# Fitting a minibinder to the strands and loops of Mutator protein

The surface in question on Mutator protein is a stretch of β-strands bordered by loops, with a mixture of aromatic, polar and charged side chains. The binder is a helical miniprotein of 86 residues. Every structure and binding outcome here comes from computation, with nothing measured in a laboratory.

Target sequence: MTEKIKNWVNICVLKNQEILLLNRQHDNFPGWIPPGGKVEFPESFFEAALRELKEETGLTALNLELKGISGFTNSIGNERFVFYDFLCTQFAGELSTSAEGEPKWWNLKDIDKIPMQDEIRKRLPLYFRKGSFESINYWDDNKKCISENKTILFD

Starting binder: MTLTEKLEAKYANFTPDQAQRELHRLYLAFDDADDRVRHEGRTPENLAALKEADDTFATAIKVFRKRPGNRDLANFMRMHYPAIAR

Predicted complex (target, then binder):
Amino acid sequence: MTEKIKNWVNICVLKNQEILLLNRQHDNFPGWIPPGGKVEFPESFFEAALRELKEETGLTALNLELKGISGFTNSIGNERFVFYDFLCTQFAGELSTSAEGEPKWWNLKDIDKIPMQDEIRKRLPLYFRKGSFESINYWDDNKKCISENKTILFD
Amino acid sequence: MTLTEKLEAKYANFTPDQAQRELHRLYLAFDDADDRVRHEGRTPENLAALKEADDTFATAIKVFRKRPGNRDLANFMRMHYPAIAR
């Protein structure tokens, strides 16, 4: 059985205790999300992160740190979804809006109040730790639920 | 008939296993339509196909969420697909 791997990037942009999120104006999947998207052949993950940040926010990253790898497995399609989670703390340019949504700065003190998916909210603090992380969700086909989240912190 | 009524009828006897496979199929159709808009252009044809795939996927999630035994499946789809479909 051939496993298929789907590669994505996420970019958390941090400045002065604020993070940059996109207001997804999608009726079915509304909420604030970090910039990100699919990795396109033949770019590296680093190149994909630079491109997605620029395309979605107008910003040019001056640094990117790979903070973690997250994702989930989907046994129905024999698929593994991998997110390469980058932190950006230095950037240039002016914010602009894309089809992915309006960018806005949010203070980290308000993280529990931001309209977003719980899994995204839970992952956000991991970006700000000194070490890196891996965080994988597993779907249990028999129970029809997420049976386990395995989060490993690398200090 | 509304899209909701069509899907309720289509899915009337779906088991949770069938629901999971159907939701995955609809996600892949949405993802493929989104890729066409991104890589082949924002033509009226591509945008219409994306809208149709998106409406179908979202409506199917709502239909299955109403049924006993499908709540966690629908939550899984909401949790992962918006993050992936970025």

Each mutant is made from, and compared with, the reference: the best design so far, initially the starting binder. All edits are to the binder.

## The binder's helices and loops

Does p.Ala58Gln, in helix 3, make this a weaker binder?

Result: Not weaker, just about equivalent in the prediction. Glutamine adds length and a polar amide, but neither version is placed reliably on the target, so there are no contacts to compare. Ala58 stays.

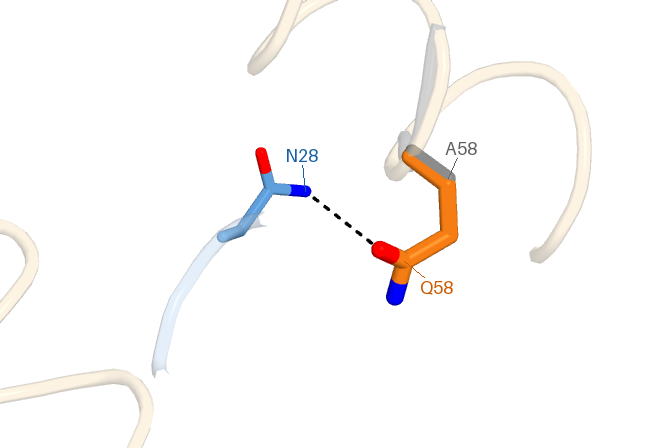
Binder edit p.Ala58Gln near target Asn28, superposed, with the old side chain gray, the new one orange and target residues blue. These views use one predicted model apiece and draw its polar contacts as dashes; the text counts only contacts that most of the models share.

Does p.Met79Arg, in helix 4, give a better or a worse binder?

Result: A worse binder, as modelled. A flexible hydrophobic side chain becomes positively charged, but with both placements uncertain, no particular contact explains the loss. Met79 stays.

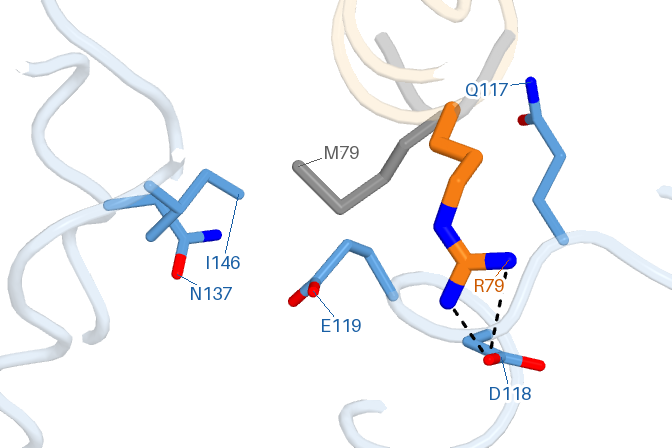
Edit p.Met79Arg with target Gln117, Asp118, Glu119, Asn137 and Ile146.

What would you expect the loop edits p.Arg42Met and p.Arg86Asn to do to binding strength?

Result: They are predicted to weaken it. Both remove a positive charge, and the binder still has no dependable position. Their effects cannot be separated, and both are dropped.

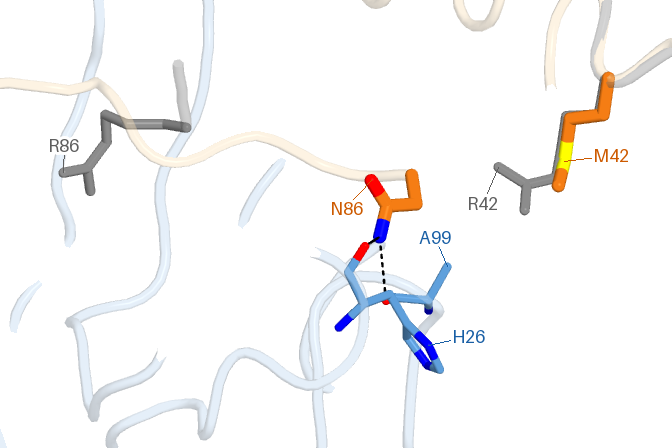
Superposed view of p.Arg86Asn and p.Arg42Met with target His26 and Ala99.

How do p.Asp54Met, in helix 3, and p.Arg86Lys, at the binder's tail, alter the interaction?

Result: The computed interaction is diminished. One edit makes an acidic position hydrophobic, while the other keeps a positive charge in a different shape. The arrangement remains too uncertain to blame either, and the reference stands.

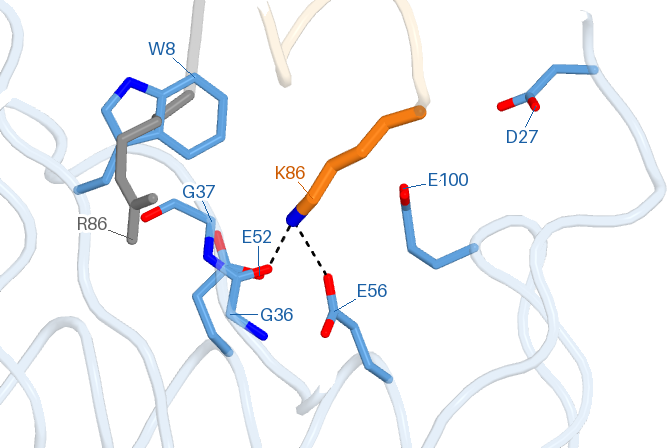
Superposed view of p.Arg86Lys with target residues including Trp8, Gly36, Glu52 and Glu56.

Would you expect p.Asp54Leu alone to destabilise the complex?

Result: Yes, the complex is predicted to be less stable. No trustworthy contacts are available, though both mutants with a hydrophobic residue here fare worse, suggesting a preference for a polar or acidic one. Asp54 stays.

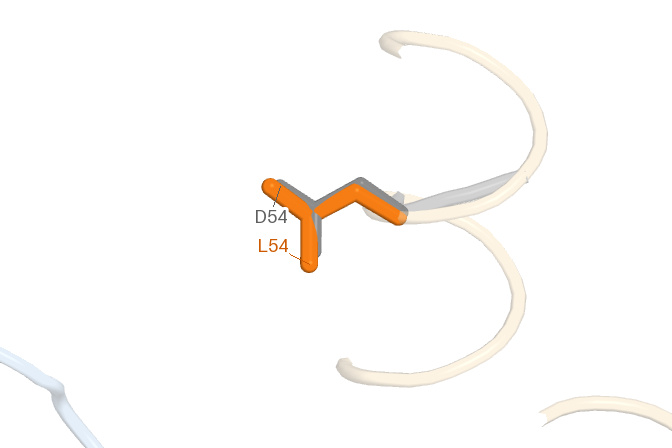
Superposed view of p.Asp54Leu, with no target residue close enough to draw.

## Helices 2 and 4

Does p.Phe76Leu, in helix 4, weaken the binder?

Result: Yes, weaker binding is predicted. Leucine is hydrophobic but lacks the flat ring, which may matter, although neither model is certain enough to show how. Phe76 stays.

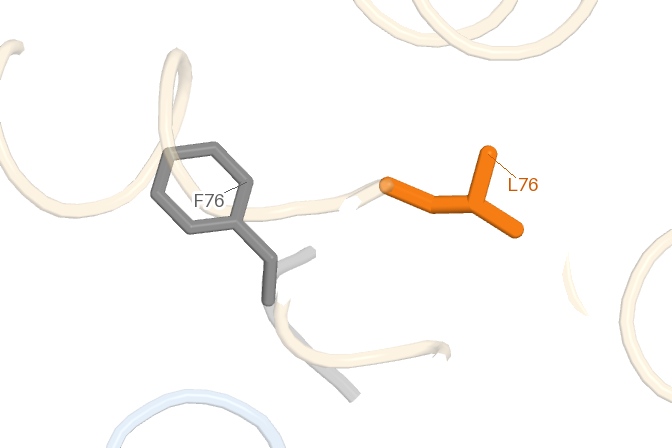
Superposed view of p.Phe76Leu, with no target residue within drawing range.

Is the binder better or worse with p.Asp17Lys in helix 2 and p.Leu73Gln in helix 4?

Result: Worse, by the prediction. A charge reversal accompanies a hydrophobic-to-polar swap, and without a settled placement the cause stays open. Neither edit is kept.

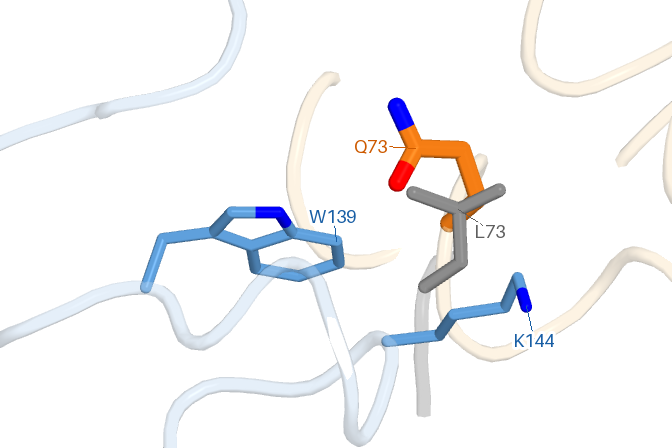
Edit p.Leu73Gln with target Trp139 and Lys144.

What, if anything, should p.Tyr27Gln in helix 2 and p.Arg78Gln in helix 4 do to binding?

Result: They are expected to strengthen it. For the first time, the binder takes a well-defined position. Its Gln27 hydrogen-bonds to target Glu79, while its Gln78 rests against target Phe29 and makes a backbone hydrogen bond to target Gln117.

Neutral amides may fit these spots more easily than a bulky ring and a long cation, but neither edit can be credited alone. Both enter the reference.

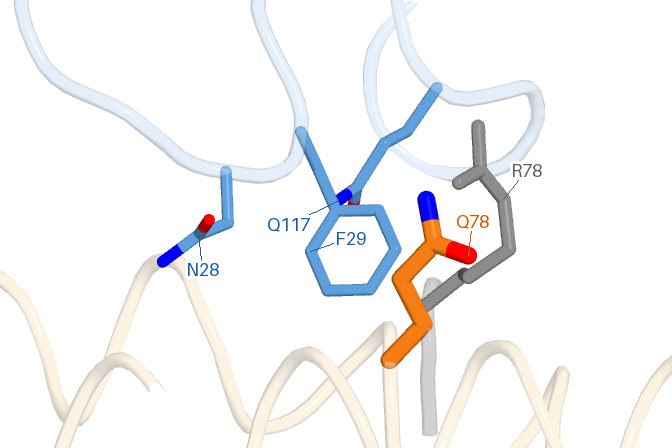
Edit p.Arg78Gln with target Asn28, Phe29 and Gln117.

## The target's strands, from Trp139 to Trp8

How does p.Phe76Ile alter the interaction with the target?

Result: The predicted interaction is greatly diminished. In the reference, binder Phe76 nestles against target Phe72, Asn74, Trp139 and Ile146. With isoleucine, the binder loses its defined position. A smaller, branched side chain probably cannot cover this largely hydrophobic patch as the ring does, which also fits the leucine result. Phe76 stays.

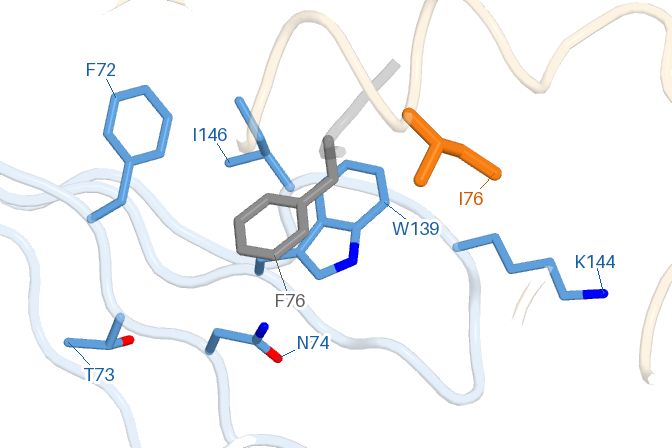
Edit p.Phe76Ile with target residues including Phe72, Asn74, Trp139 and Ile146.

Is p.Phe76Asp likely to destabilise the complex?

Result: Yes, the modelled complex is far less stable. The ring that meets target Phe72 and Trp139 is gone, and no reliable placement remains. Burying a carboxylate among such residues would presumably cost it its surrounding water with little in return. The edit is dropped.

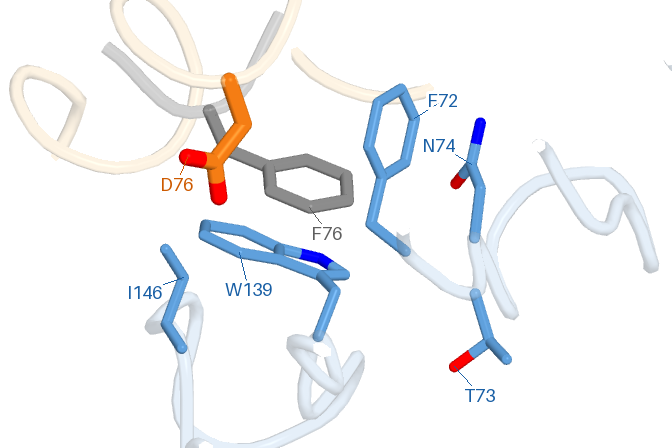
Superposed view of p.Phe76Asp with target Phe72, Thr73, Asn74, Trp139 and Ile146.

Does pairing p.Phe76Ile with p.Arg86Lys make a weaker binder?

Result: Yes, a much weaker one is predicted. In the reference, binder Arg86 lies against target Trp8, Gly36 and Gly37, hydrogen-bonds to the backbone of Pro34 and Gly36, and forms a salt bridge with Glu56. The mutant cannot be positioned with confidence.

Lysine lacks arginine's broad array of hydrogen-bond donors, but p.Phe76Ile alone already causes a large loss, so lysine's share is unknown. Neither edit is kept.

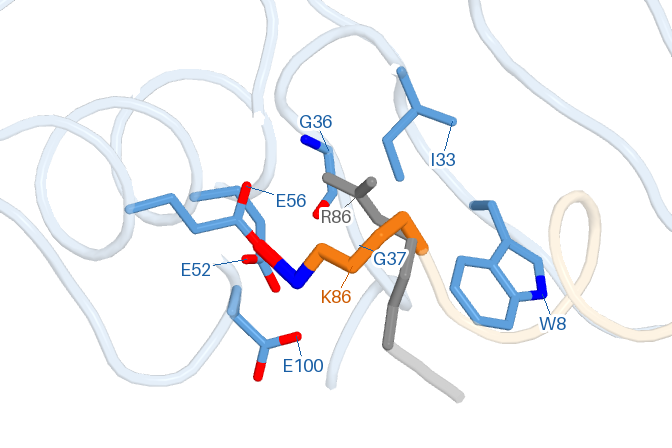
Edit p.Arg86Lys with target residues including Trp8, Ile33, Gly36 and Glu56.

Do p.Gln20Arg in helix 2 and p.Ala83Pro in helix 4 make the binder better or worse?

Result: Far worse, as computed. In the reference, binder Gln20 touches target Ile76, Asp141 and Lys144 and hydrogen-bonds to Trp139. Binder Ala83 tucks against target Trp8, Phe81 and Phe83. After the edits, the binder's placement becomes uncertain.

Arginine might be repelled by target Lys144, and proline might distort the helix where it meets the aromatic rings. Either or both could be responsible, and both are dropped.

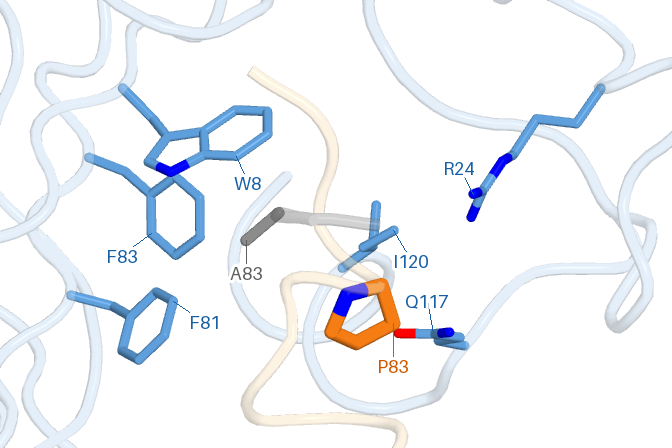
Superposed view of p.Ala83Pro with target residues including Trp8, Phe81 and Phe83.

What would you expect p.Asp72Asn, in helix 4, to do to binding strength?

Result: It is predicted to strengthen it. Binder Asp72 touches target Trp139 and Cys145, whereas Asn72 touches only Cys145. Binder His80 also stops leaning on target Asn74. These losses do not explain the gain, though a neutral amide may be easier to accommodate here than a charge. Asn72 joins the reference.

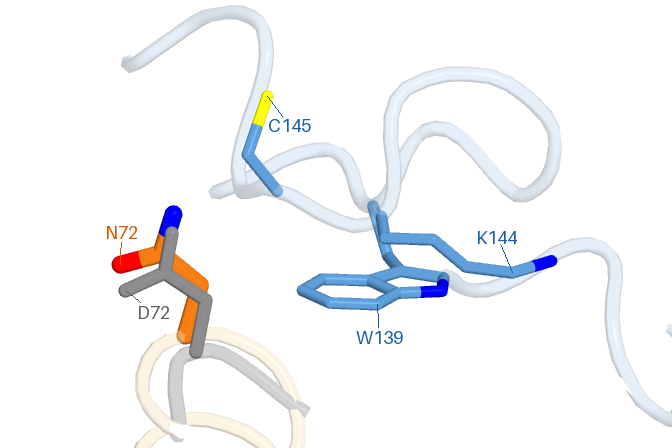
Edit p.Asp72Asn with target Trp139, Lys144 and Cys145.

## The target's loops at Phe29 and Gln117

How does p.Pro82Asn, in helix 4, change the interaction?

Result: The modelled interaction is enhanced. Binder Pro82 simply rests against target Gln117. Asn82 keeps that contact, adds a hydrogen bond to it and reaches target Phe29. Elsewhere, binder Lys51 gains a salt bridge with target Asp27, and binder Ala83 a backbone hydrogen bond to target Trp8.

The amide plausibly suits its glutamine partner, and removing proline may also let the helix end settle differently. Asn82 is carried forward.

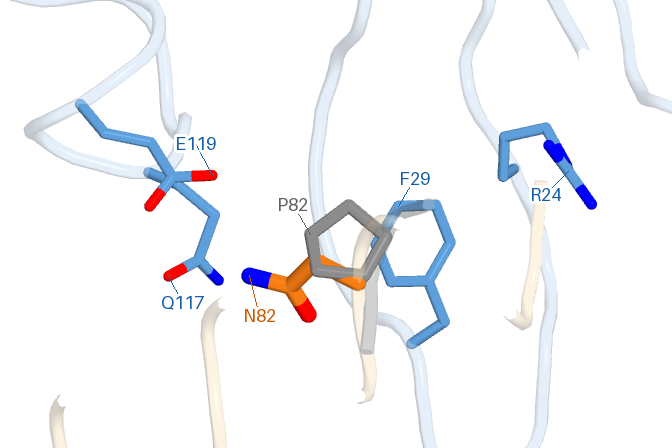
Edit p.Pro82Asn with target Arg24, Phe29, Gln117 and Glu119.

## The target's lysines and the patch at Phe81

Would you expect p.Pro16Ala and p.Asp31Glu in helix 2, with p.His80Thr in helix 4, to destabilise the complex?

Result: No, the complex is predicted to be more stable. Binder Pro16 only grazes target Lys144, while Ala16 sits against it. Binder Asp31 forms salt bridges with target Lys6 and Lys38. The longer Glu31 lies along Lys6 and keeps only that bridge, while approaching the like charge of target Glu79. Binder Thr80 retains histidine's contacts with target Phe72 and Phe81 but loses its hydrogen bond to Asn74.

Elsewhere, binder Gln20 gains a hydrogen bond to the backbone of target Asp141, and binder Arg86 reaches target Phe29. Binder Asp34 and Asp35 lose salt bridges to target Lys38 and Lys6, respectively. A closer fit may outweigh the lost polar contacts, but no single edit can take the credit. All three are kept.

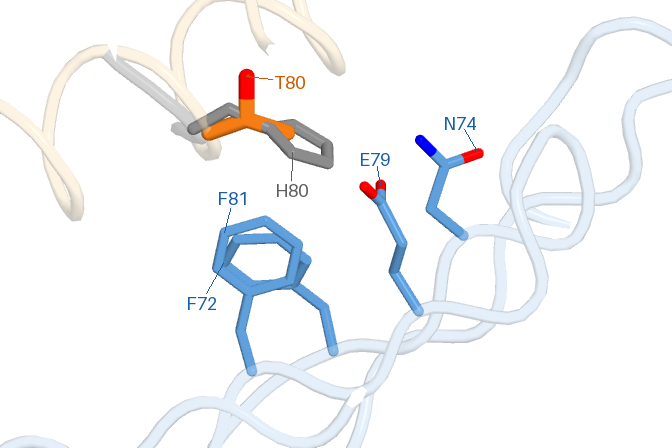
Edit p.His80Thr with target Phe72, Asn74, Glu79 and Phe81.

## The whole interface

This last mutant is the best overall and is predicted to bind far better than the start. It carries p.Pro16Ala, p.Tyr27Gln, p.Asp31Glu, p.Asp72Asn, p.Arg78Gln, p.His80Thr and p.Pro82Asn.

Final binder: MTLTEKLEAKYANFTADQAQRELHRLQLAFEDADDRVRHEGRTPENLAALKEADDTFATAIKVFRKRPGNRNLANFMQMTYNAIAR

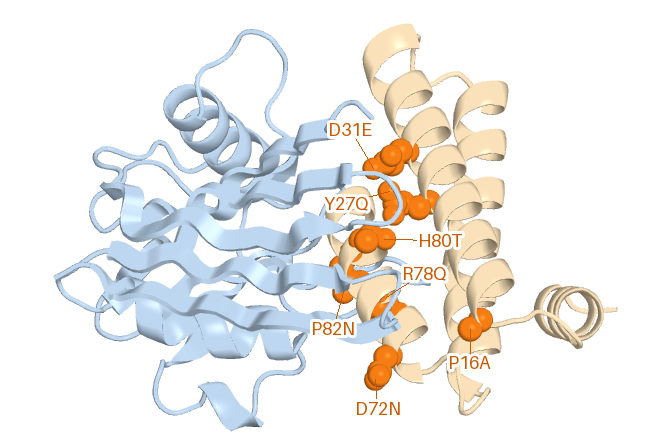
The final complex, with the target pale blue, the binder pale orange and side chains that differ from the start as orange spheres.

What does this target want from a binder?

The predictions favor a helix that lays hydrophobic side chains across the target's aromatic strands. The clearest preference is for phenylalanine at binder position 76, against target Phe72, Trp139 and Ile146. Binder Leu73, Met79 and the small Thr80 and Ala83 extend that surface.

Around it, they favor neutral amides. Binder Asn72 and Asn82 each have support from a single edit, while Gln20, Gln27 and Gln78 are tested only in combinations. Farther out, the final model pairs binder Asp17, Glu31 and Asp35 with target Lys144, Lys6 and Lys38, and binder Arg38 with target Glu40. Binder Asp54 hydrogen-bonds to target His26 and Asn28, and binder Arg86 to the backbone of target Pro34 and Gly36.

The predictions argue against leucine, isoleucine or aspartate at binder position 76, arginine at 79, hydrophobic replacements at 54, and Arg20 combined with Pro83. They favor keeping the aromatic patch covered and giving its polar neighbors suitable partners, even when some salt bridges are given up along the way.